# Reshaping a minibinder against the AbiEii toxin

The target was AbiEii, a bacterial nucleotidyl transferase toxin of a type IV toxin-antitoxin system: MWEKATAIHVFCLQERLRGDRFARHWHDVVRLDDAGFADKASADRQLANAVAKHKSMFFAEKAADRSPIDYAAAVNGNLVLTPSGEGLRALGEDYARMVDDGLLLGDSEPFEHLIERCTQIQAHANKSDASK

The starting design was an 87-residue minibinder: QSFREEMEEALRRVRANRPPVTDPGVFFSVLKTEVDFKLDYYGDSALKTLSSELLDKRESAFMAAAGSGEALASLFAEFINELRRRQ

In silico complex, binder last:
Amino acid sequence: MWEKATAIHVFCLQERLRGDRFARHWHDVVRLDDAGFADKASADRQLANAVAKHKSMFFAEKAADRSPIDYAAAVNGNLVLTPSGEGLRALGEDYARMVDDGLLLGDSEPFEHLIERCTQIQAHANKSDASK
Amino acid sequence: QSFREEMEEALRRVRANRPPVTDPGVFFSVLKTEVDFKLDYYGDSALKTLSSELLDKRESAFMAAAGSGEALASLFAEFINELRRRQ
């Protein structure tokens, strides 16, 4: 869960939100939350910090403004799962095509509802971090 | 600009850091996720299928690399080299 969440965080901060078979990662996070894995991940502080450490050491990234991405902050109250701007529109179009093409298993929901779910997951993760 | 260039940069970081004793299970899980996202981003579904297969076949070796940054770097390099051959 934290591996996927921090990857989404990176792509959101880099504004690398592509409109070609990329929206499934947001769908996957919502399905993991449906299965209760978001709550389990938020509580597993050892895994969260281990993921942040390994990404910082081996998969360091910079945001669109060229600032270093802080993975420790991402798992400790500053997670970004909600895309914005042009990237949001591009992902919405991508999601609609994936649904139309049958590339997403199970029931699919409107893109707006999917993003609302990601915003709720983000808020819950940020609220239940070590700052509590 | 490309998936391969991003993976080669990651390999340089693994080698340069001479990683201390790390959790190879967490490293492997992060690597699989990086590959999954970046290949979807670049739109290379054939290379994604190949990458998944190569990583799955090497999971036990990555787990056994515990305590050896040199072994971890070697396994990562083998993965990248195999991808290059299949291009």
């Amino acid at each position: 869960m934290w591996e996927k969440a921090t990857a989404i965080h990176v792509f959101c901060l880099q504004e690398r939100l592509r409109g070609d078979r990329f929206a499934r990662h947001w769908h996957d996070v919502v399905r993991l939350d449906d299965a209760g894995f978001a709550d389990k991940a938020s509580a597993d502080r050892q895994l969260a910090n281990a993921v942040a450490k390994h990404k910082s050491m081996f998969f360091a990234e910079k945001a669109a403004d060229r600032s270093p991405i802080d993975y420790a902050a991402a798992v400790n109250g500053n997670l970004v799962l909600t895309p914005s701007g042009e990237g949001l529109r591009a992902l919405g179009e991508d999601y609609a095509r994936m649904v139309d093409d049958g590339l997403l298993l199970g029931d699919s929901e409107p893109f707006e509802h999917l993003i609302e779910r990601c915003t709720q997951i983000q808020a819950h993760a940020n609220k239940s971090d070590a700052s509590k | 600009q490309s998936f391969r260039e991003e993976m080669e940069e990651a390999l340089r970081r693994v080698r340069a850091n001479r990683p201390p004793v790390t959790d190879p299970g967490v490293f492997f899980s992060v690597l699989k996720t990086e590959v999954d996202f970046k290949l979807d981003y670049y739109g290379d579904s054939a290379l994604k299928t190949l990458s998944s297969e190569l990583l799955d076949k090497r999971e036990s070796a990555f787990m056994a690399a515990a305590g050896s940054g040199e072994a971890l770097a070697s396994l990562f390099a083998e993965f990248i080299n195999e991808l290059r051959r299949r291009q």

Let's begin with the site. The binder's second helix lay across two patches of the target. One held F11 and F22, bordered by R16, R24 and H25; the other ran from A50 to E61, taking in F58 and F59.

Each step was compared with the best design so far, which I'll call the reference. All structures and outcomes here were model predictions, untested by experiment.

## 1. K38R

In the model, K38R rendered the binder stickier toward the target, and it became the reference. Like the lysine, this helix 2 arginine touched target F11 and formed a salt bridge with target E61. Its broader charged group may have suited that bridge better, despite approaching the target's positive R16.

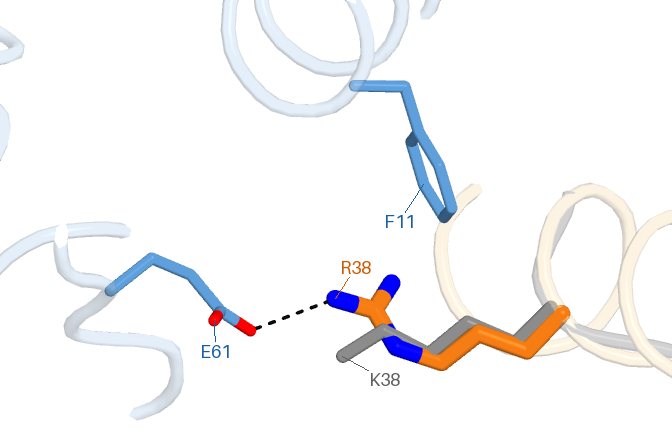
K38R beside target F11 and E61, with the old side chain gray, the new one orange and target residues blue. Each close-up shows one of several predicted models, with close polar atoms joined by dashes; the discussion ignores those that don't recur across predictions.

## 2. A10M and Y41H

Against the target, A10M with Y41H made for a far worse predicted binder. Position 10, in helix 1, still touched target F59. In helix 2, tyrosine had rested against target F11, R16, R18 and F22 and hydrogen-bonded to R18 through backbone, whereas histidine only grazed the arginines. That loss probably hurt, although the mutations weren't separated.

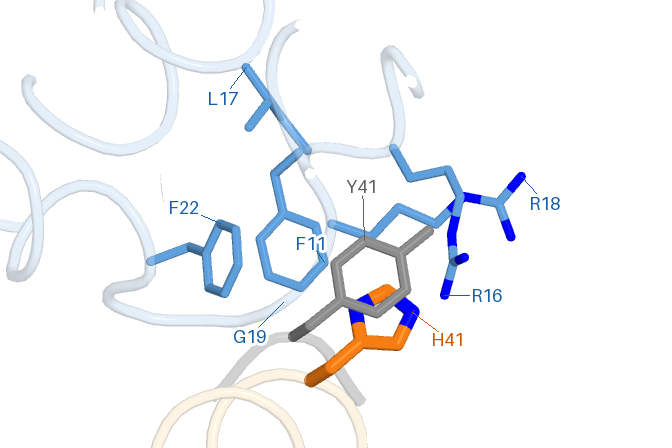
Y41H near target F11, R16, R18 and F22.

## 3. T22P and V30I

With T22P and V30I in the binder, predicted affinity held about steady, so the reference stood. The loop threonine had hardly reached target H54, while proline met K53, H54 and M57. In helix 2, isoleucine added target V51 and H54 to valine's K55 and F59. Notice that extra contact brought no clear gain.

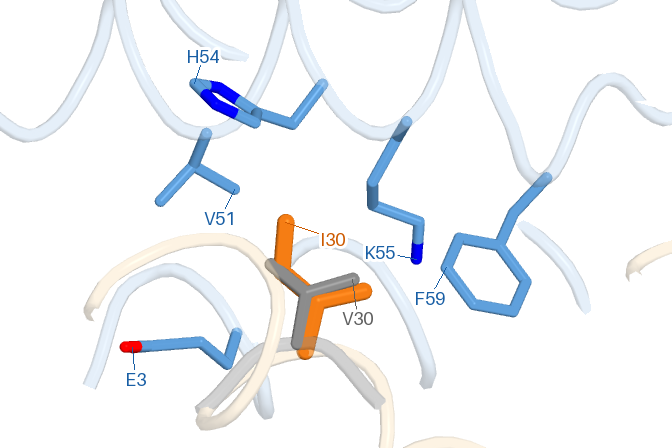
V30I among target V51, H54, K55 and F59.

## 4. L31I and D40V

The modelled grip of the variant with L31I and D40V loosened sharply, and it couldn't be placed reliably on the target. In helix 2, L31 had touched target F59, while D40 had salt-bridged target R24 and hydrogen-bonded to H25. Valine can make neither side-chain bond, a plausible cause, but either mutation could have been responsible.

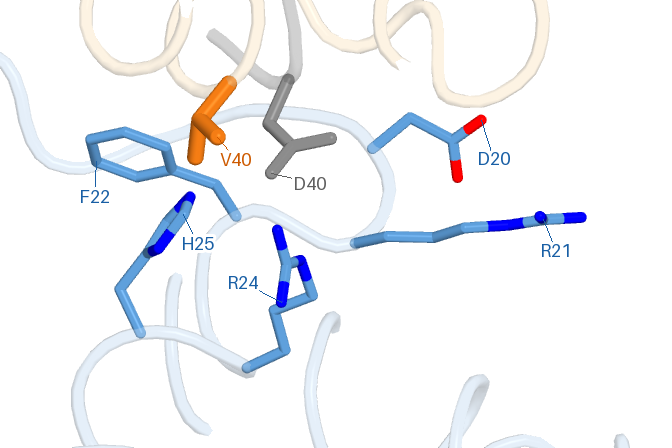
D40V, laid onto the earlier pose, near target F22, R24 and H25.

## 5. Y41E

As a result of Y41E, computed affinity decreased greatly. Glutamate formed a salt bridge with target R16, but binder E6 lost its own, and tyrosine's contacts with target F11 and R18 disappeared. Apparently, a complementary charge couldn't replace a large aromatic ring here.

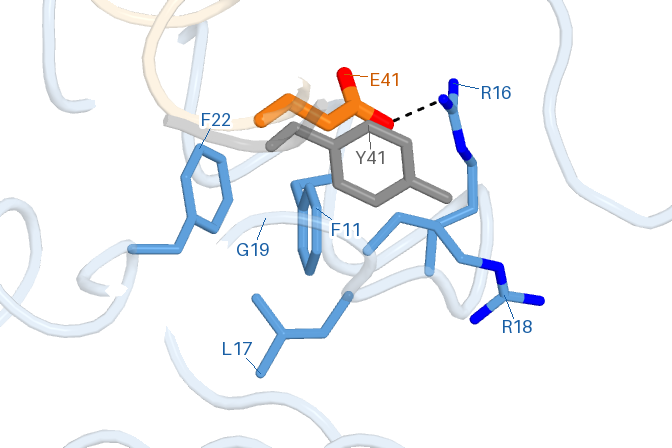
Y41E near target F11, R16, R18 and F22.

## 6. D23S

D23S rendered the binder far less sticky in the prediction, leaving no trustworthy bound arrangement. This loop aspartate had made a backbone hydrogen bond with target H54. Serine could in principle do likewise, so the contacts didn't explain the loss.

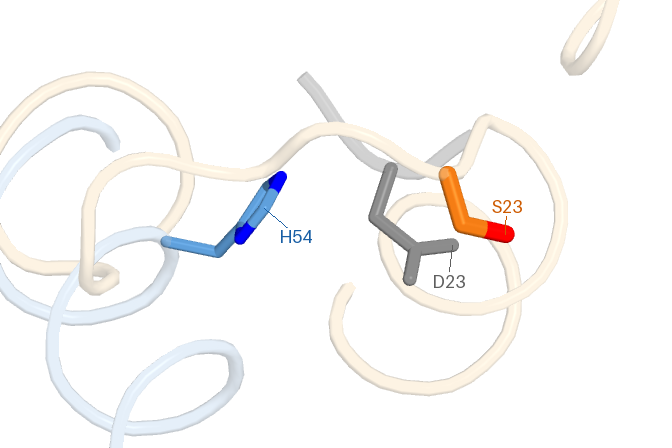
D23S, superimposed on the earlier pose, beside target H54.

## 7. V30R

V30R made for a much poorer predicted binder, whose position on the target was uncertain. Valine had nestled against target K55 and F59. A long, positive side chain probably fitted badly between a lysine and an aromatic ring.

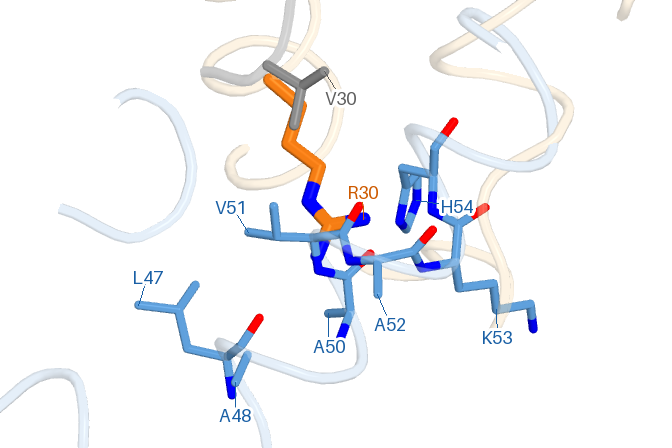
V30R, laid onto the earlier pose, near target A50, V51 and H54.

## 8. R4F and P19K

When the binder carried R4F and P19K, its predicted affinity rose, and both joined the reference. Position 4, in helix 1, had no lasting target contact before or after. In the loop, lysine gave up proline's contacts with target M57 and F58, while binder R13 and N17 settled against F58. The benefit may have been indirect, and I can't assign it to either mutation.

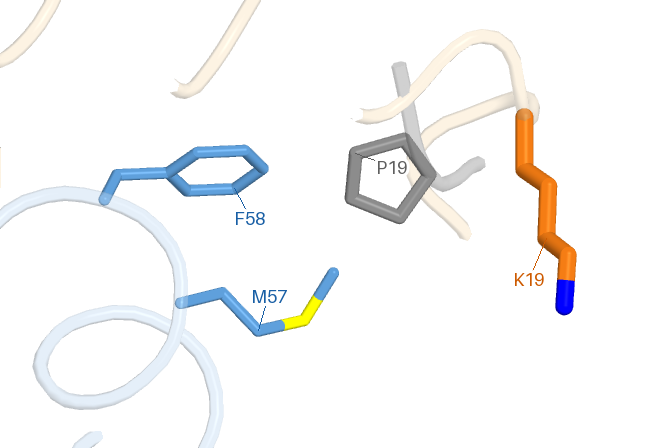
P19K beside target M57 and F58.

## 9. E6W and G43R

With E6W and G43R, the computed grip loosened. In helix 1, tryptophan traded a salt bridge with target R16 for contact with target F59, and binder Y42 also lost its hydrogen bond to R16. The loop arginine leaned on target D20, which glycine had only brushed. Perhaps the new packing couldn't repay the lost polar bonds.

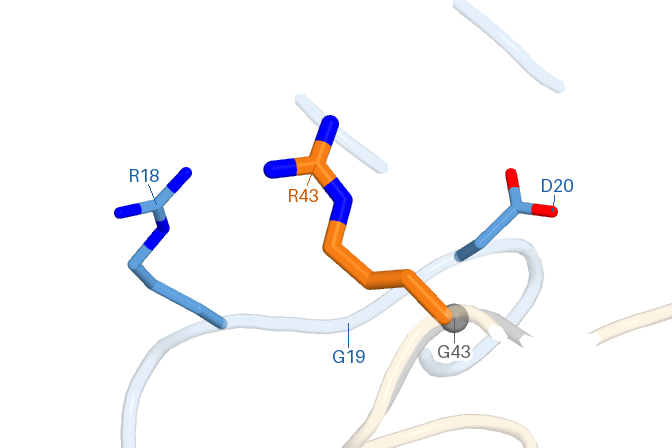
G43R near target R18, G19 and D20.

## 10. F37H

As a result of F37H, predicted affinity decreased. This helix 2 phenylalanine had sat among target K4, A7, I8, F11, F22 and H25. Histidine gained a hydrogen bond to H25 but lost I8 and F22, suggesting that the pocket preferred hydrophobic filling.

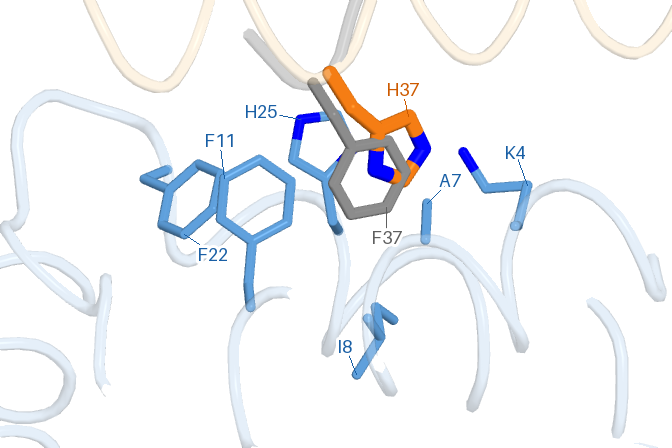
F37H among target A7, I8, F11, F22 and H25.

## 11. T22P

On its own, T22P rendered the modelled binder stickier, and it entered the reference. Threonine had only skimmed target K53; proline lay against K53, H54 and M57, and binder D23 regained its backbone hydrogen bond to H54. Proline's rigidity may also have steadied the loop. Step 3 had shown no such gain, but it included V30I and used an earlier reference.

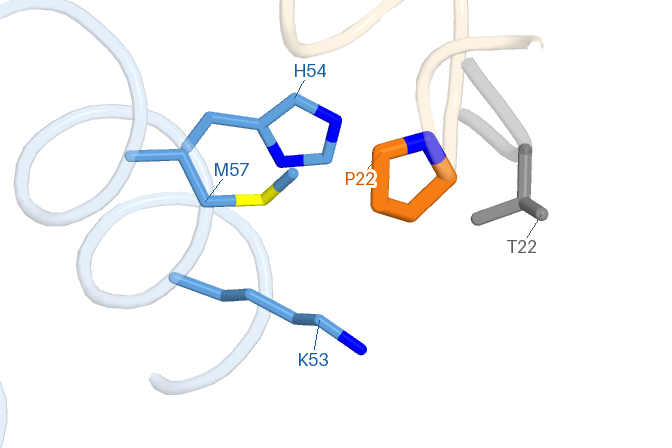
T22P beside target K53, H54 and M57.

## 12. D23E and F37M

Together, D23E and F37M made for an essentially unchanged predicted binder, and neither was kept. Glutamate preserved the backbone bond to target H54 and added packing there. Methionine retained phenylalanine's target partners except K4.

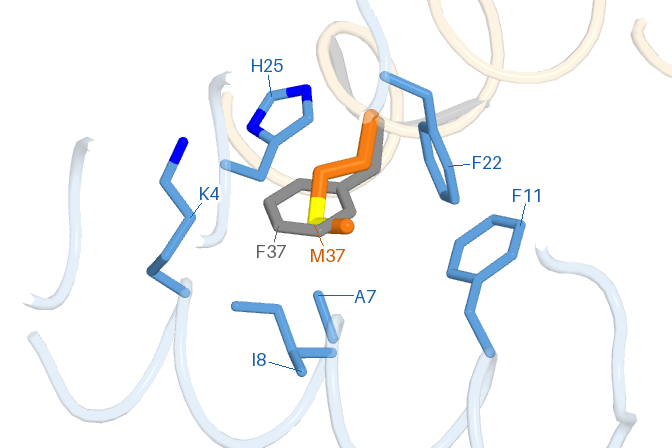
F37M among target A7, I8, F11, F22 and H25.

## 13. F37M

When the binder carried F37M alone, expected affinity again held steady, and the reference stayed. Unlike histidine, methionine still reached target I8 and F22. I'd infer that this pocket needed hydrophobic bulk more than an aromatic ring.

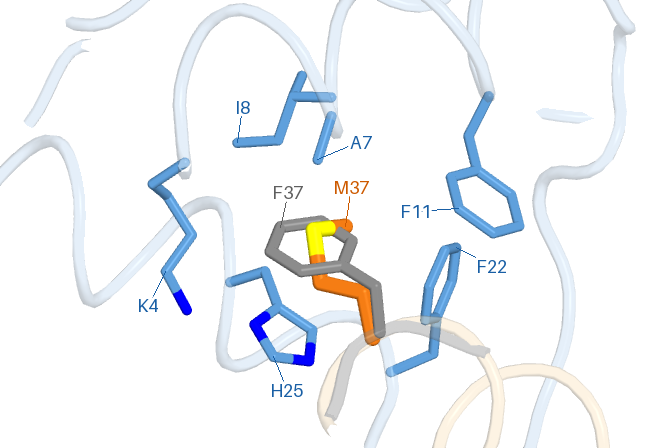
F37M with target K4, I8, F11 and F22.

## 14. V30I

The predicted grip of the V30I variant neither tightened nor loosened appreciably, so valine remained. Isoleucine again added target V51 and H54 while keeping K55 and F59. The position seemed to tolerate a slightly larger hydrophobic residue without rewarding it.

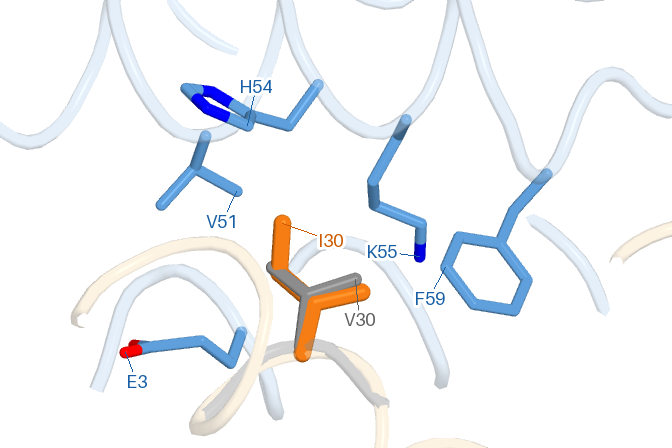
V30I near target V51, H54, K55 and F59.

## 15. F27M and F37H

Following F27M and F37H, computed affinity decreased steeply. At position 27 in helix 2, methionine kept target H54 but lost F58, while histidine at 37 lost target K4, I8 and F22. F37H alone had cost less on an earlier reference, so weakening both patches may have compounded the damage.

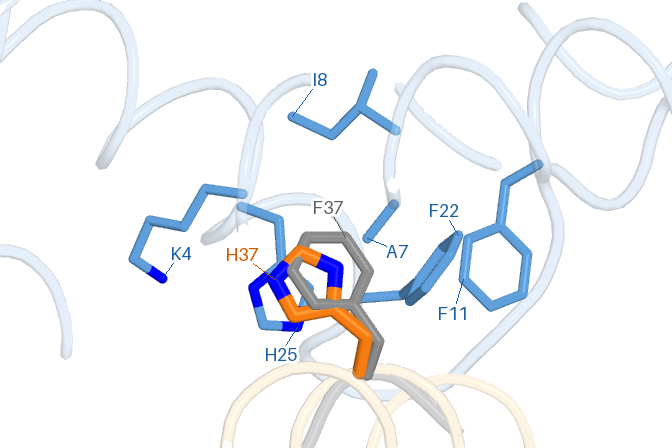
F37H with target K4, I8, F11, F22 and H25.

## 16. S60D

S60D rendered the binder about as sticky as before in the model, and it wasn't retained. Neither residue at this helix 3 position made lasting contact with the target, which probably explained the indifference.

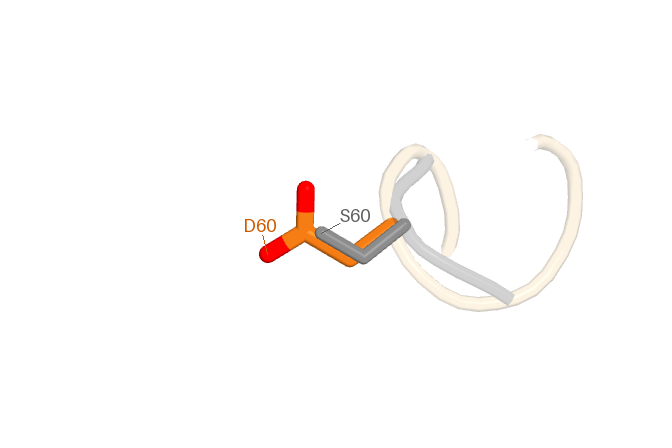
S60D, with no target residue near enough to draw.

## What this target wanted

The best design came from step 11 and carried R4F, P19K, T22P and K38R. It was predicted to bind far better than the start, with a confidently modelled interface.

Its sequence was: QSFFEEMEEALRRVRANRKPVPDPGVFFSVLKTEVDFRLDYYGDSALKTLSSELLDKRESAFMAAAGSGEALASLFAEFINELRRRQ

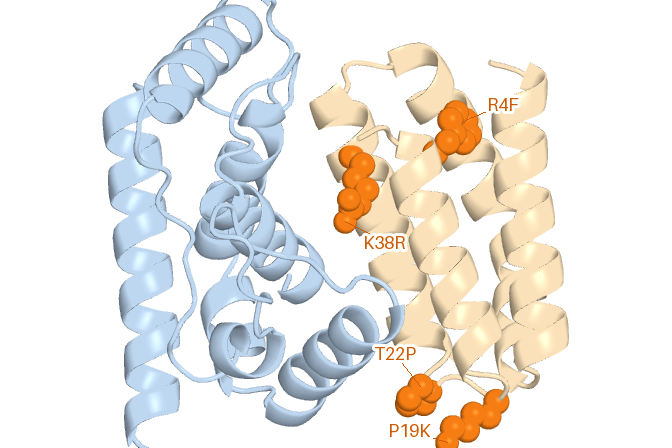
The final complex, with the target pale blue, the binder pale orange and side chains differing from the start as orange spheres.

So what did the predictions favor? Helix 2 carried most of the interface. At the target's F11 and F22 patch, they favored tyrosine at binder position 41 and phenylalanine or methionine at 37. At the other patch, they favored valine or isoleucine at 30, proline at loop position 22 and probably phenylalanine at 27. Position 23 accepted aspartate or, in a paired mutation, glutamate.

Around that packing, they favored arginine at 38, facing target E61. The best design also kept D40 bonded to target R24 and H25, and E6 and Y42 bonded to target R16, although their individual contributions weren't isolated.

The predictions argued against histidine at 37, glutamate at 41, arginine at 30 and serine at 23, and less directly against histidine at 41 and valine at 40. Above all, they discouraged giving up packing around target F11 and F22 for a new hydrogen bond or salt bridge.